# Side-chain swaps in a minibinder against a Pseudoalteromonas DUF2750 protein

A surface that mixes acidic and nonpolar side chains poses a chemical problem: covering the nonpolar groups is favorable, but stripping water from nearby carboxylates is costly unless they gain new partners. The site on this target, a DUF2750 domain-containing protein from Pseudoalteromonas, was such a surface. Nothing was measured in the laboratory; all structures and outcomes were computed.

Target sequence: MNNSNDIEIESQLDSFCEQVREQQTLWLLSAPDGGVASVTSAYDDNKDVLLLWHSEALAQKQCVNEWQDYTAIDISLSEYFDELAPALHDDGVWVGVNWAEGACSELSAQSLVNALTD

Starting binder sequence: MSFIETLDEIAEELERLMERASPRLREKLDKLYLIVEIFRSIARRRRERERRGGDRESRYYRSSKEHRKEALKFLRRRLRALLREIEEEEEQQ

A model of the two together, with the target as the first chain:
């Protein structure tokens, strides 16, 4: 059956992609000591998910608790295509977009490339 | 040598190259350094999960090993390419 989390997650991906295509940049959270914000997949306890946001404000809003010392940093969309996505693919790491309140849309790094180039 | 130790070595080499690089090439090195930091962060989470959760010898763990090899191959290829660019700029000086 449908539930509101699945609908909100699908809407998150559409909104993320629309904003990223327009702005040509992605945001992640980085700690001073070199950590980056990632989570374990909601669907597979053994899968790591790198967190990406479409805006600095959304990313910075998540700088609480375990990420309180983190800072939003950007990468360009071309850097995602040329550098990050291939590396994530090779390492088997997925991406999660616009994580908030313990939820995000998860997808493979290549699926996000496809969505962003559509 | 462990995956994290290898990533640490790559990060150290990138730091050394940044000292030699022009501003343009330093910008490229910074982006590769970010990718290394991402992999270090994820690898540390995997190690911490294994320590707390005990034995998690699953299909995921074997697949991660294969992916780690490919990640290192990618990183080393990019490092060598940037070193070559630095050397070329130094020869033009």
């Amino acid at each position: 059956m449908n539930n509101s989390n699945d609908i909100e997650i699908e809407s998150q991906l559409d909104s993320f992609c629309e904003q990223v295509r327009e702005q040509q940049t992605l945001w992640l959270l980085s700690a001073p000591d070199g950590g980056v914000a990632s989570v374990t997949s909601a669907y597979d306890d053994n899968k790591d998910v790198l967190l990406l946001w479409h805006s600095e404000a959304l990313a910075q809003k998540q700088c609480v608790n375990e990420w309180q010392d983190y800072t939003a940093i950007d990468i360009s969309l071309s850097e995602y295509f040329d550098e990050l996505a291939p590396a994530l693919h090779d390492d088997g790491v997925w991406v999660g977009v616009n994580w908030a309140e313990g939820a995000c849309s998860e997808l493979s790094a290549q699926s996000l490339v496809n969505a962003l180039t559509d | 040598m462990s995956f994290i130790e290898t990533l640490d070595e790559i990060a150290e080499e990138l730091e050394r190259l940044m000292e030699r690089a022009s501003p343009r090439l330093r910008e490229k090195l910074d982006k590769l350094y970010l990718i290394v930091e991402i992999f270090r962060s994820i690898a540390r989470r995997r190690r911490e999960r294994e320590r707390r959760g005990g034995d998690r010898e699953s299909r995921y763990y074997r697949s991660s090993k294969e992916h780690r090899k490919e990640a290192l191959k990618f990183l080393r290829r990019r490092l060598r390419a940037l070193l070559r660019e630095i050397e070329e700029e130094e020869e033009q000086q």

The 93-residue binder met the target mainly through its second and third helices. Each round was compared with the baseline, the best design up to that point.

## 1. A71V

Binder A71, in helix 3, lay against target D91. Predicted binding improved after the swap, and A71V entered the baseline. Valine touched both D90 and D91, while binder R56 lost its hydrogen bond to target N46 and binder H67 left target G92. The larger side chain probably filled spare room beside the target helix.

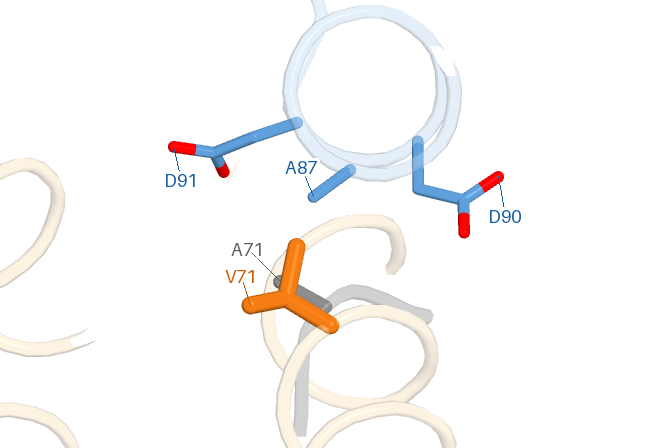
A71V near target A87, D90 and D91, with the old side chain gray, the new one orange and target residues blue. Here and below, any dashes link polar atoms that lie close in one sampled model; some don't hold up in repeat predictions, and the text doesn't count them.

## 2. L34Y

Binder L34, in helix 2, rested on the target's strand residue I73. Carrying L34Y, the binder was predicted to bind worse than the baseline. No reliable bound arrangement emerged, so the cause was uncertain, though a rigid aromatic ring may have fitted this spot less well than leucine.

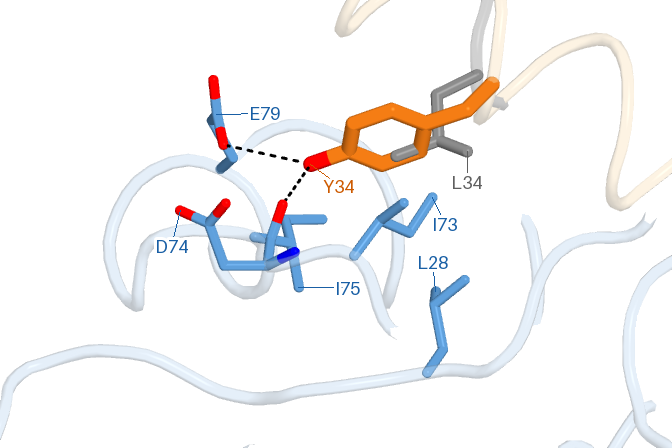
L34Y near target L28, I73, D74, I75 and E79.

## 3. E37P/F39Y/R46F

In binder helix 2, E37 touched target G34, F39 contacted target A87, L88 and D91, and R46 formed salt bridges with target D48 and D91. Together the swaps severely impaired predicted binding, and the binder could not be placed with confidence. Each was a plausible liability: proline disrupts helices, tyrosine adds a hydroxyl that is costly to bury, and phenylalanine cannot pair with carboxylates.

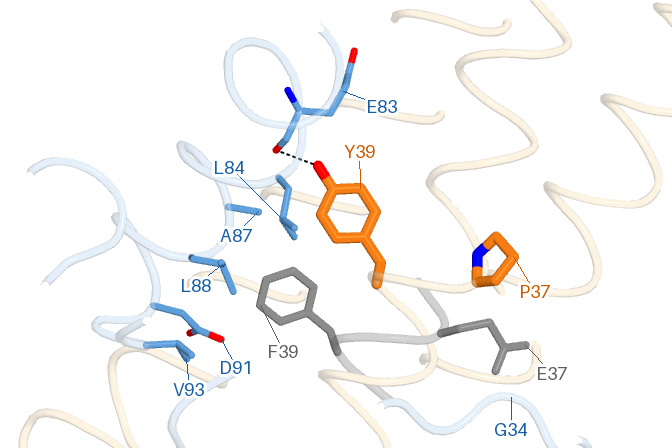
F39Y and E37P near target G34, L84, A87, L88 and D91.

## 4. I35Y/R45N/R78K

Binder I35 touched target E83. Binder R45 lay along target S38 and V39 and hydrogen-bonded to T40, while binder R78, in helix 3, paired with E83. The variant showed poorer predicted binding. Tyrosine contacted target L84 and lysine kept the E83 salt bridge, but asparagine made no lasting contact. Its shorter reach may have contributed, although the swaps were not separated here.

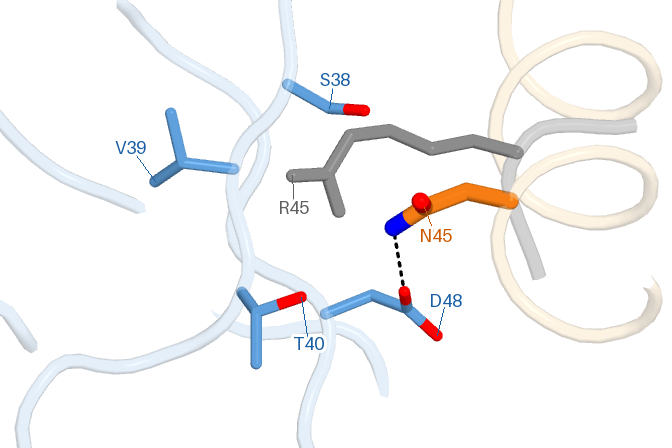
R45N near target S38, V39, T40 and D48.

## 5. F39W

Binder F39 sat against A87, L88 and D91 of the target helix. The computed affinity of the F39W variant came out behind the baseline. Tryptophan hydrogen-bonded to the backbone of target A87 and reached V93, but binder E70 lost target D90 and binder V71 lost D91. The bigger ring seemingly displaced helix 3 at a cost the hydrogen bond did not repay.

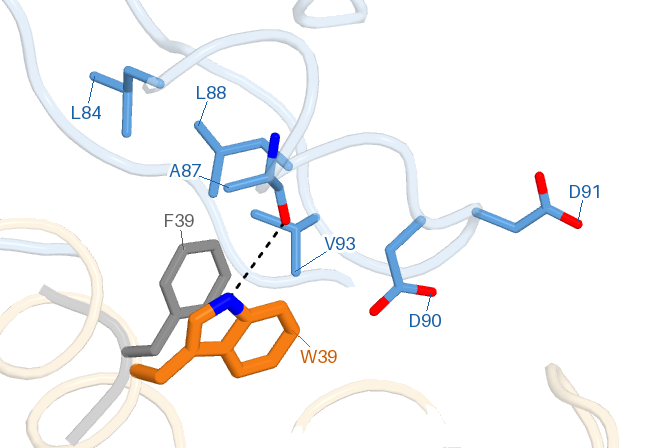
F39W near target L84, A87, L88, D91 and V93.

## 6. R46V

Binder R46 bridged the target carboxylates D48 and D91. Predicted binding deteriorated sharply after R46V, with no dependable model of the complex. Valine offers neither reach nor charge, so both acids probably lost an important partner. This swap alone sufficed for a loss of the kind seen in round 3.

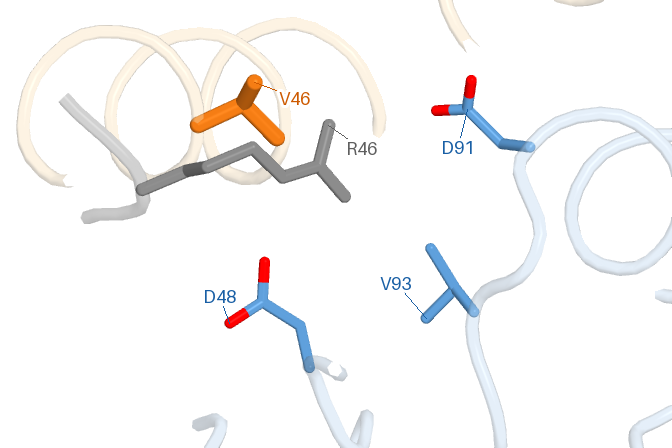
R46V near target D48, D91 and V93.

## 7. S41F

Binder S41, in helix 2, nestled against target loop residues G35 and V36 and hydrogen-bonded to the V36 backbone. With S41F, the binder was expected to bind far worse, and its placement became uncertain. Phenylalanine could not supply that hydrogen bond and was probably too large for so close an approach.

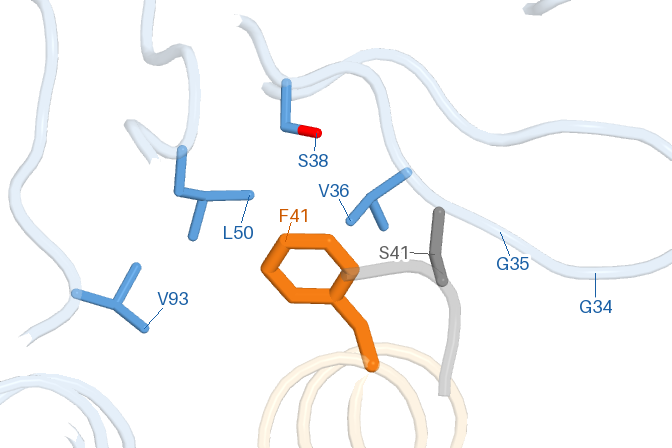
S41F near target G34, G35, V36 and S38.

## 8. E37N

Binder E37 lay against G34 in the same target loop. The swap greatly boosted predicted binding and joined A71V in the baseline. Asparagine kept the G34 contact, and neighboring binder I38 gained one with target L28. Removing a negative charge near an acidic target may have helped, as may the shorter side chain, but the contacts changed too little to explain so large a gain.

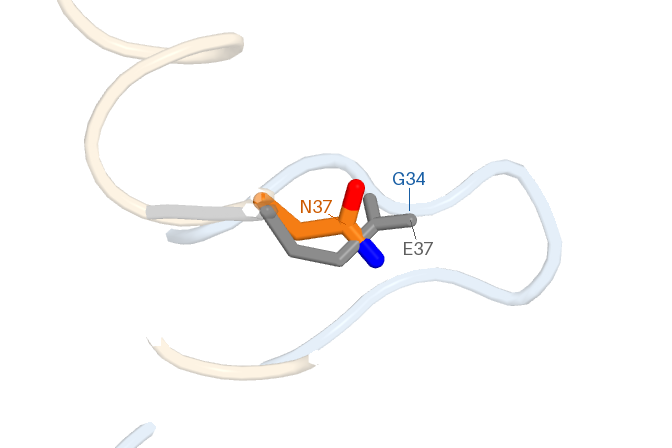
E37N beside target G34.

## 9. E27R

Binder E27, in helix 2, had no persistent contact with the target. The E27R variant showed essentially unchanged predicted binding and was set aside. Arginine found no steady partner either, suggesting that charge mattered little this far toward the rim.

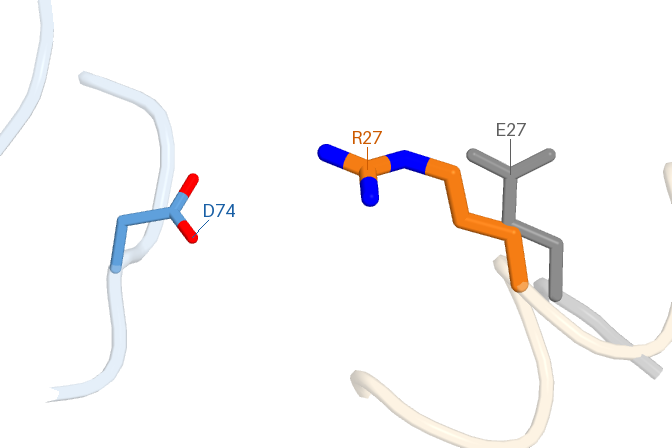
E27R near target D74.

## 10. N37Y/E70Q/V71I

Binder N37 touched target G34; in binder helix 3, E70 grazed target D90 and V71 contacted D90 and D91. The variant's predicted affinity came out far behind, and no credible pose was obtained. Added bulk at 37 or 71, the two positions improved so far, might have crowded the target, but no swap could be singled out.

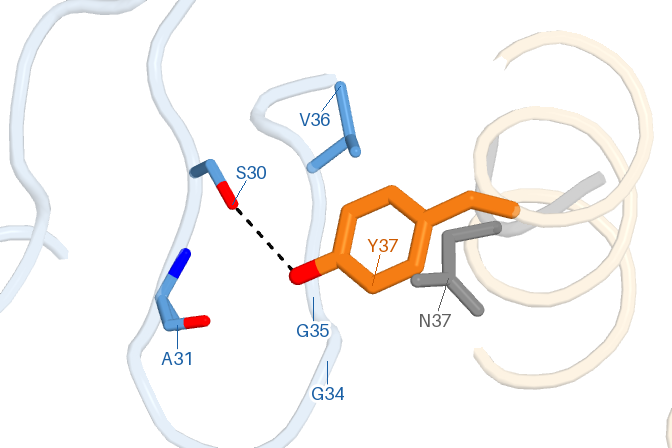
N37Y near target S30, A31, G34, G35 and V36.

## 11. E27R/I38V/F74L

Binder E27 still lacked a partner, I38 contacted the nonpolar target cluster of L28, V36, L50 and L84, and F74, in helix 3, touched target E83. Predicted binding improved, and all three swaps entered the baseline.

Valine kept V36, L50 and L84, leucine only brushed E83 and P86, and R27 remained unengaged. Binder K31 gained a salt bridge with target D74. The smaller side chains may have let the helices settle more favorably. E27R had been neutral alone, which pointed toward I38V, F74L or the combination.

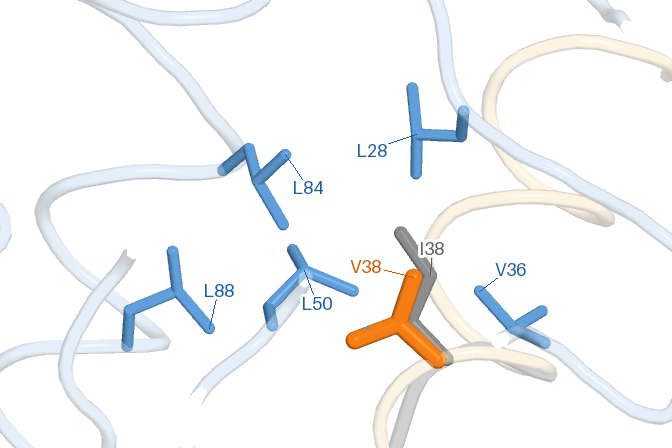
I38V near target L28, V36, L50, L84 and L88.

## 12. E70R

Binder E70 lay against target D90, acid beside acid. Carrying E70R, the binder was predicted to bind like the baseline, so glutamate stayed. Arginine formed a salt bridge with D90, but binder H67 lost its contact with that residue. The changes may have cancelled, or the ion pair may have been too exposed to water to add much.

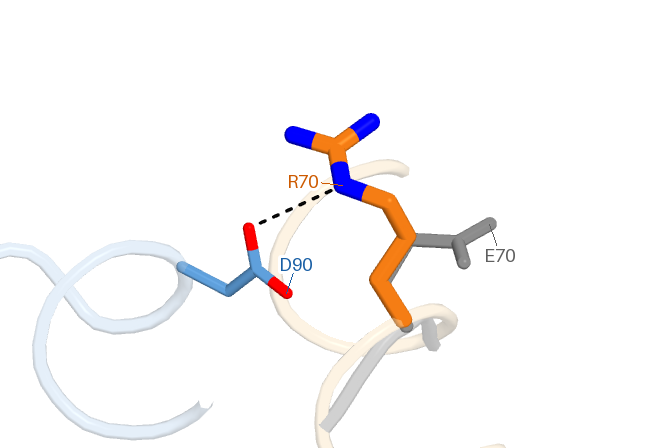
E70R beside target D90.

## 13. I35T

Binder I35, in helix 2, rested against target E83 and L84. The swap strongly impaired predicted binding. Threonine made only glancing contact with either. Binder R45 gained a contact with target S38 but lost its salt bridge to D48, and binder V71 lost target A87. A smaller, polar residue probably covered L84 poorly and loosened the wider fit.

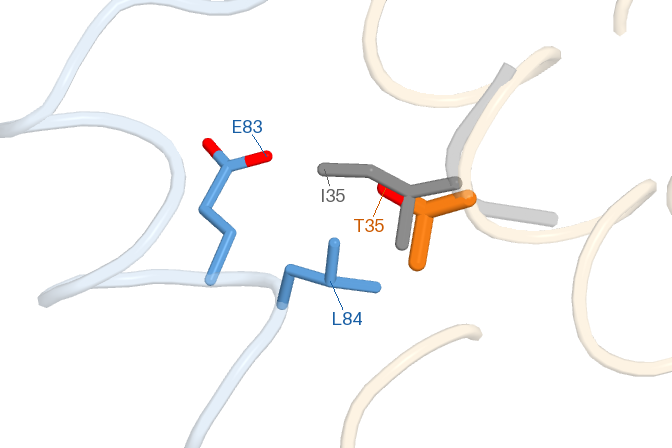
I35T near target E83 and L84.

## 14. R46L/R56M/E70T

Binder R46 paired with target D48 and D91 and hydrogen-bonded to the D91 backbone. Binder loop residue R56 skimmed target N46, and binder E70 touched target D90. The variant showed much poorer predicted binding and no trustworthy pose. Given round 6, losing R46 was the likeliest cause, although the other swaps may have contributed.

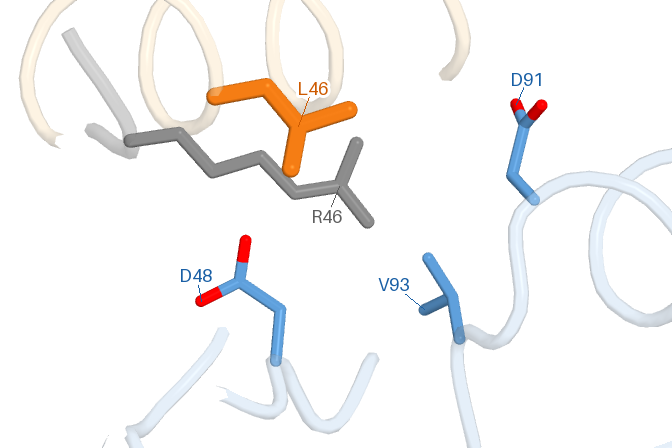
R46L near target D48, D91 and V93.

## 15. D55N

Binder D55, in the loop between helices 2 and 3, made no regular target contact. The variant's computed affinity came out about even, and the swap was not kept. Asparagine also stayed clear of the target, so removing a negative charge here apparently offered little.

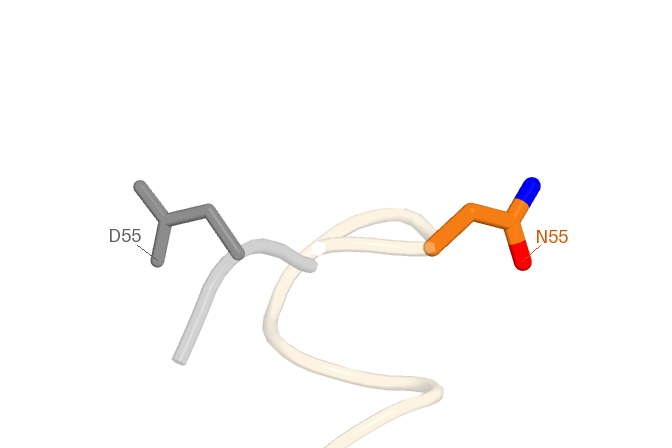
D55N, with the old binder laid onto the new pose and no target residue close enough to draw.

## 16. K31M/R45Q/L74F

Binder K31 made a salt bridge and a backbone hydrogen bond with target D74 and touched E79. Binder R45 hydrogen-bonded to target S38 and T40, touched V39 and paired with D48, while binder L74 lightly met target E83 and P86. Predicted binding deteriorated after these swaps.

Methionine contacted target I75, E79 and E83, glutamine kept only the S38 hydrogen bond, and phenylalanine reached A87. Binder R27 took up bonds to target D74 and E79, binder L34 shifted from target I73 to L28, and binder F39 lost L84 and L88. The lost charges and weakened nonpolar core probably outweighed the gains, with no single swap clearly responsible.

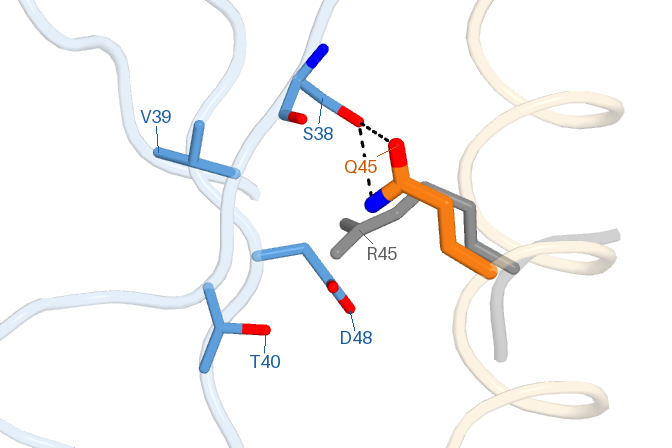
R45Q near target S38, V39, T40 and D48.

## 17. I35Y

Binder I35 contacted target E83 and L84. Carrying I35Y, this time alone, the binder was predicted to bind far worse. Tyrosine touched the same residues, but binder K31 lost its salt bridge with target D74. That change hardly explained the size of the loss; together with I35T, the result suggested a need for isoleucine's size and nonpolar character.

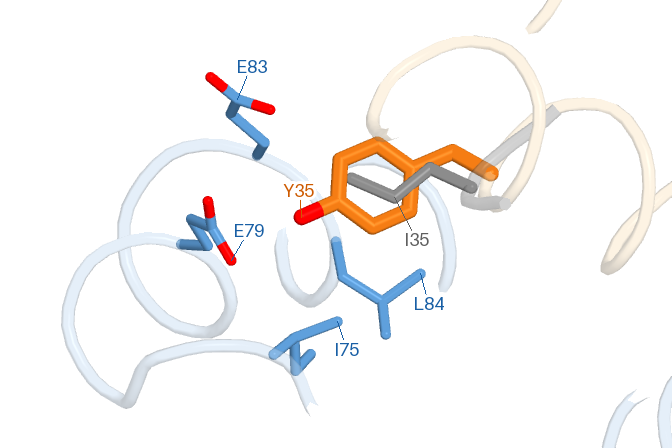
I35Y near target I75, E79, E83 and L84.

## 18. E9Q/S41T/R46K

Binder E9, in helix 1, had no steady target contact. Binder S41 lay against target G35 and V36, bonded to the V36 backbone, and binder R46 linked target D48 and D91. The swaps severely impaired predicted binding.

Q9 remained uninvolved, and threonine kept the hydrogen bond but lost the snug loop contacts. Lysine retained only the D91 salt bridge. Binder R45 and R49 gained contacts with target S38 and N46, respectively. Even these conservative replacements apparently fitted poorly, though their effects were not separated.

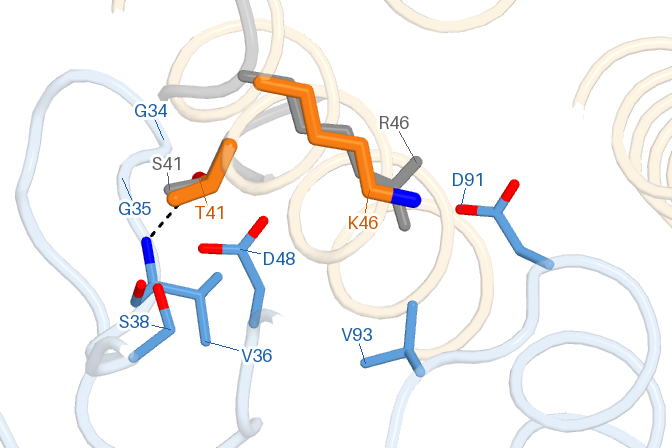
S41T and R46K near target G35, V36, S38, D48 and D91.

## The final design

The best design was the baseline from round 11, carrying E27R/E37N/I38V/A71V/F74L. It was predicted to bind far better than the start, with a confidently modelled interface.

Final binder sequence: MSFIETLDEIAEELERLMERASPRLRRKLDKLYLIVNVFRSIARRRRERERRGGDRESRYYRSSKEHRKEVLKLLRRRLRALLREIEEEEEQQ

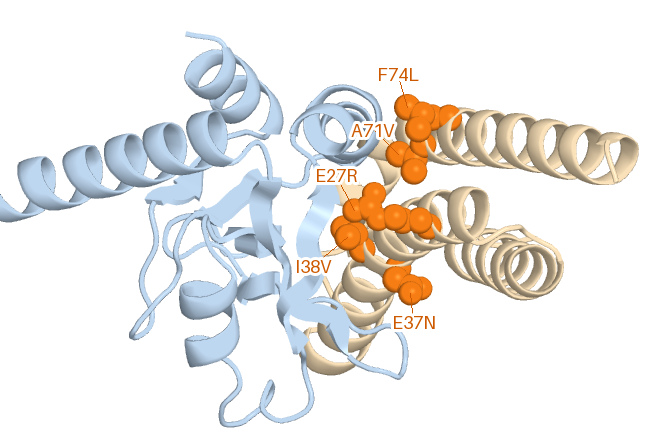
The final complex, with the target pale blue, the binder pale orange and side chains that differ from the start as orange spheres.

## What the predictions favored

The predictions favored a closely fitted nonpolar core on binder helix 2: leucine at 34 against target I73, isoleucine at 35 against E83 and L84, valine at 38 against V36, L50 and L84, and phenylalanine at 39 against L84, A87 and L88. Binder I42, never varied, adjoined target V93. Beside the target's G34–V36 loop, they favored compact polar residues, asparagine at binder 37 and serine at 41. On helix 3, valine at 71 suited the surface around target D90 and D91.

Among the charges, the clearest preference was for arginine at binder 46, spanning target D48 and D91. Binder R45 and K31 also appeared worth keeping, though they were replaced only in combinations, and binder R49 and R78 supplied further salt bridges to target D48 and E83.

The changes to avoid were larger aromatic side chains at binder 34, 35, 39 and 41, a small polar residue at 35, and loss of arginine at 46. Making the rim less negative, at binder 27, 55 or 70, brought no predicted benefit by itself.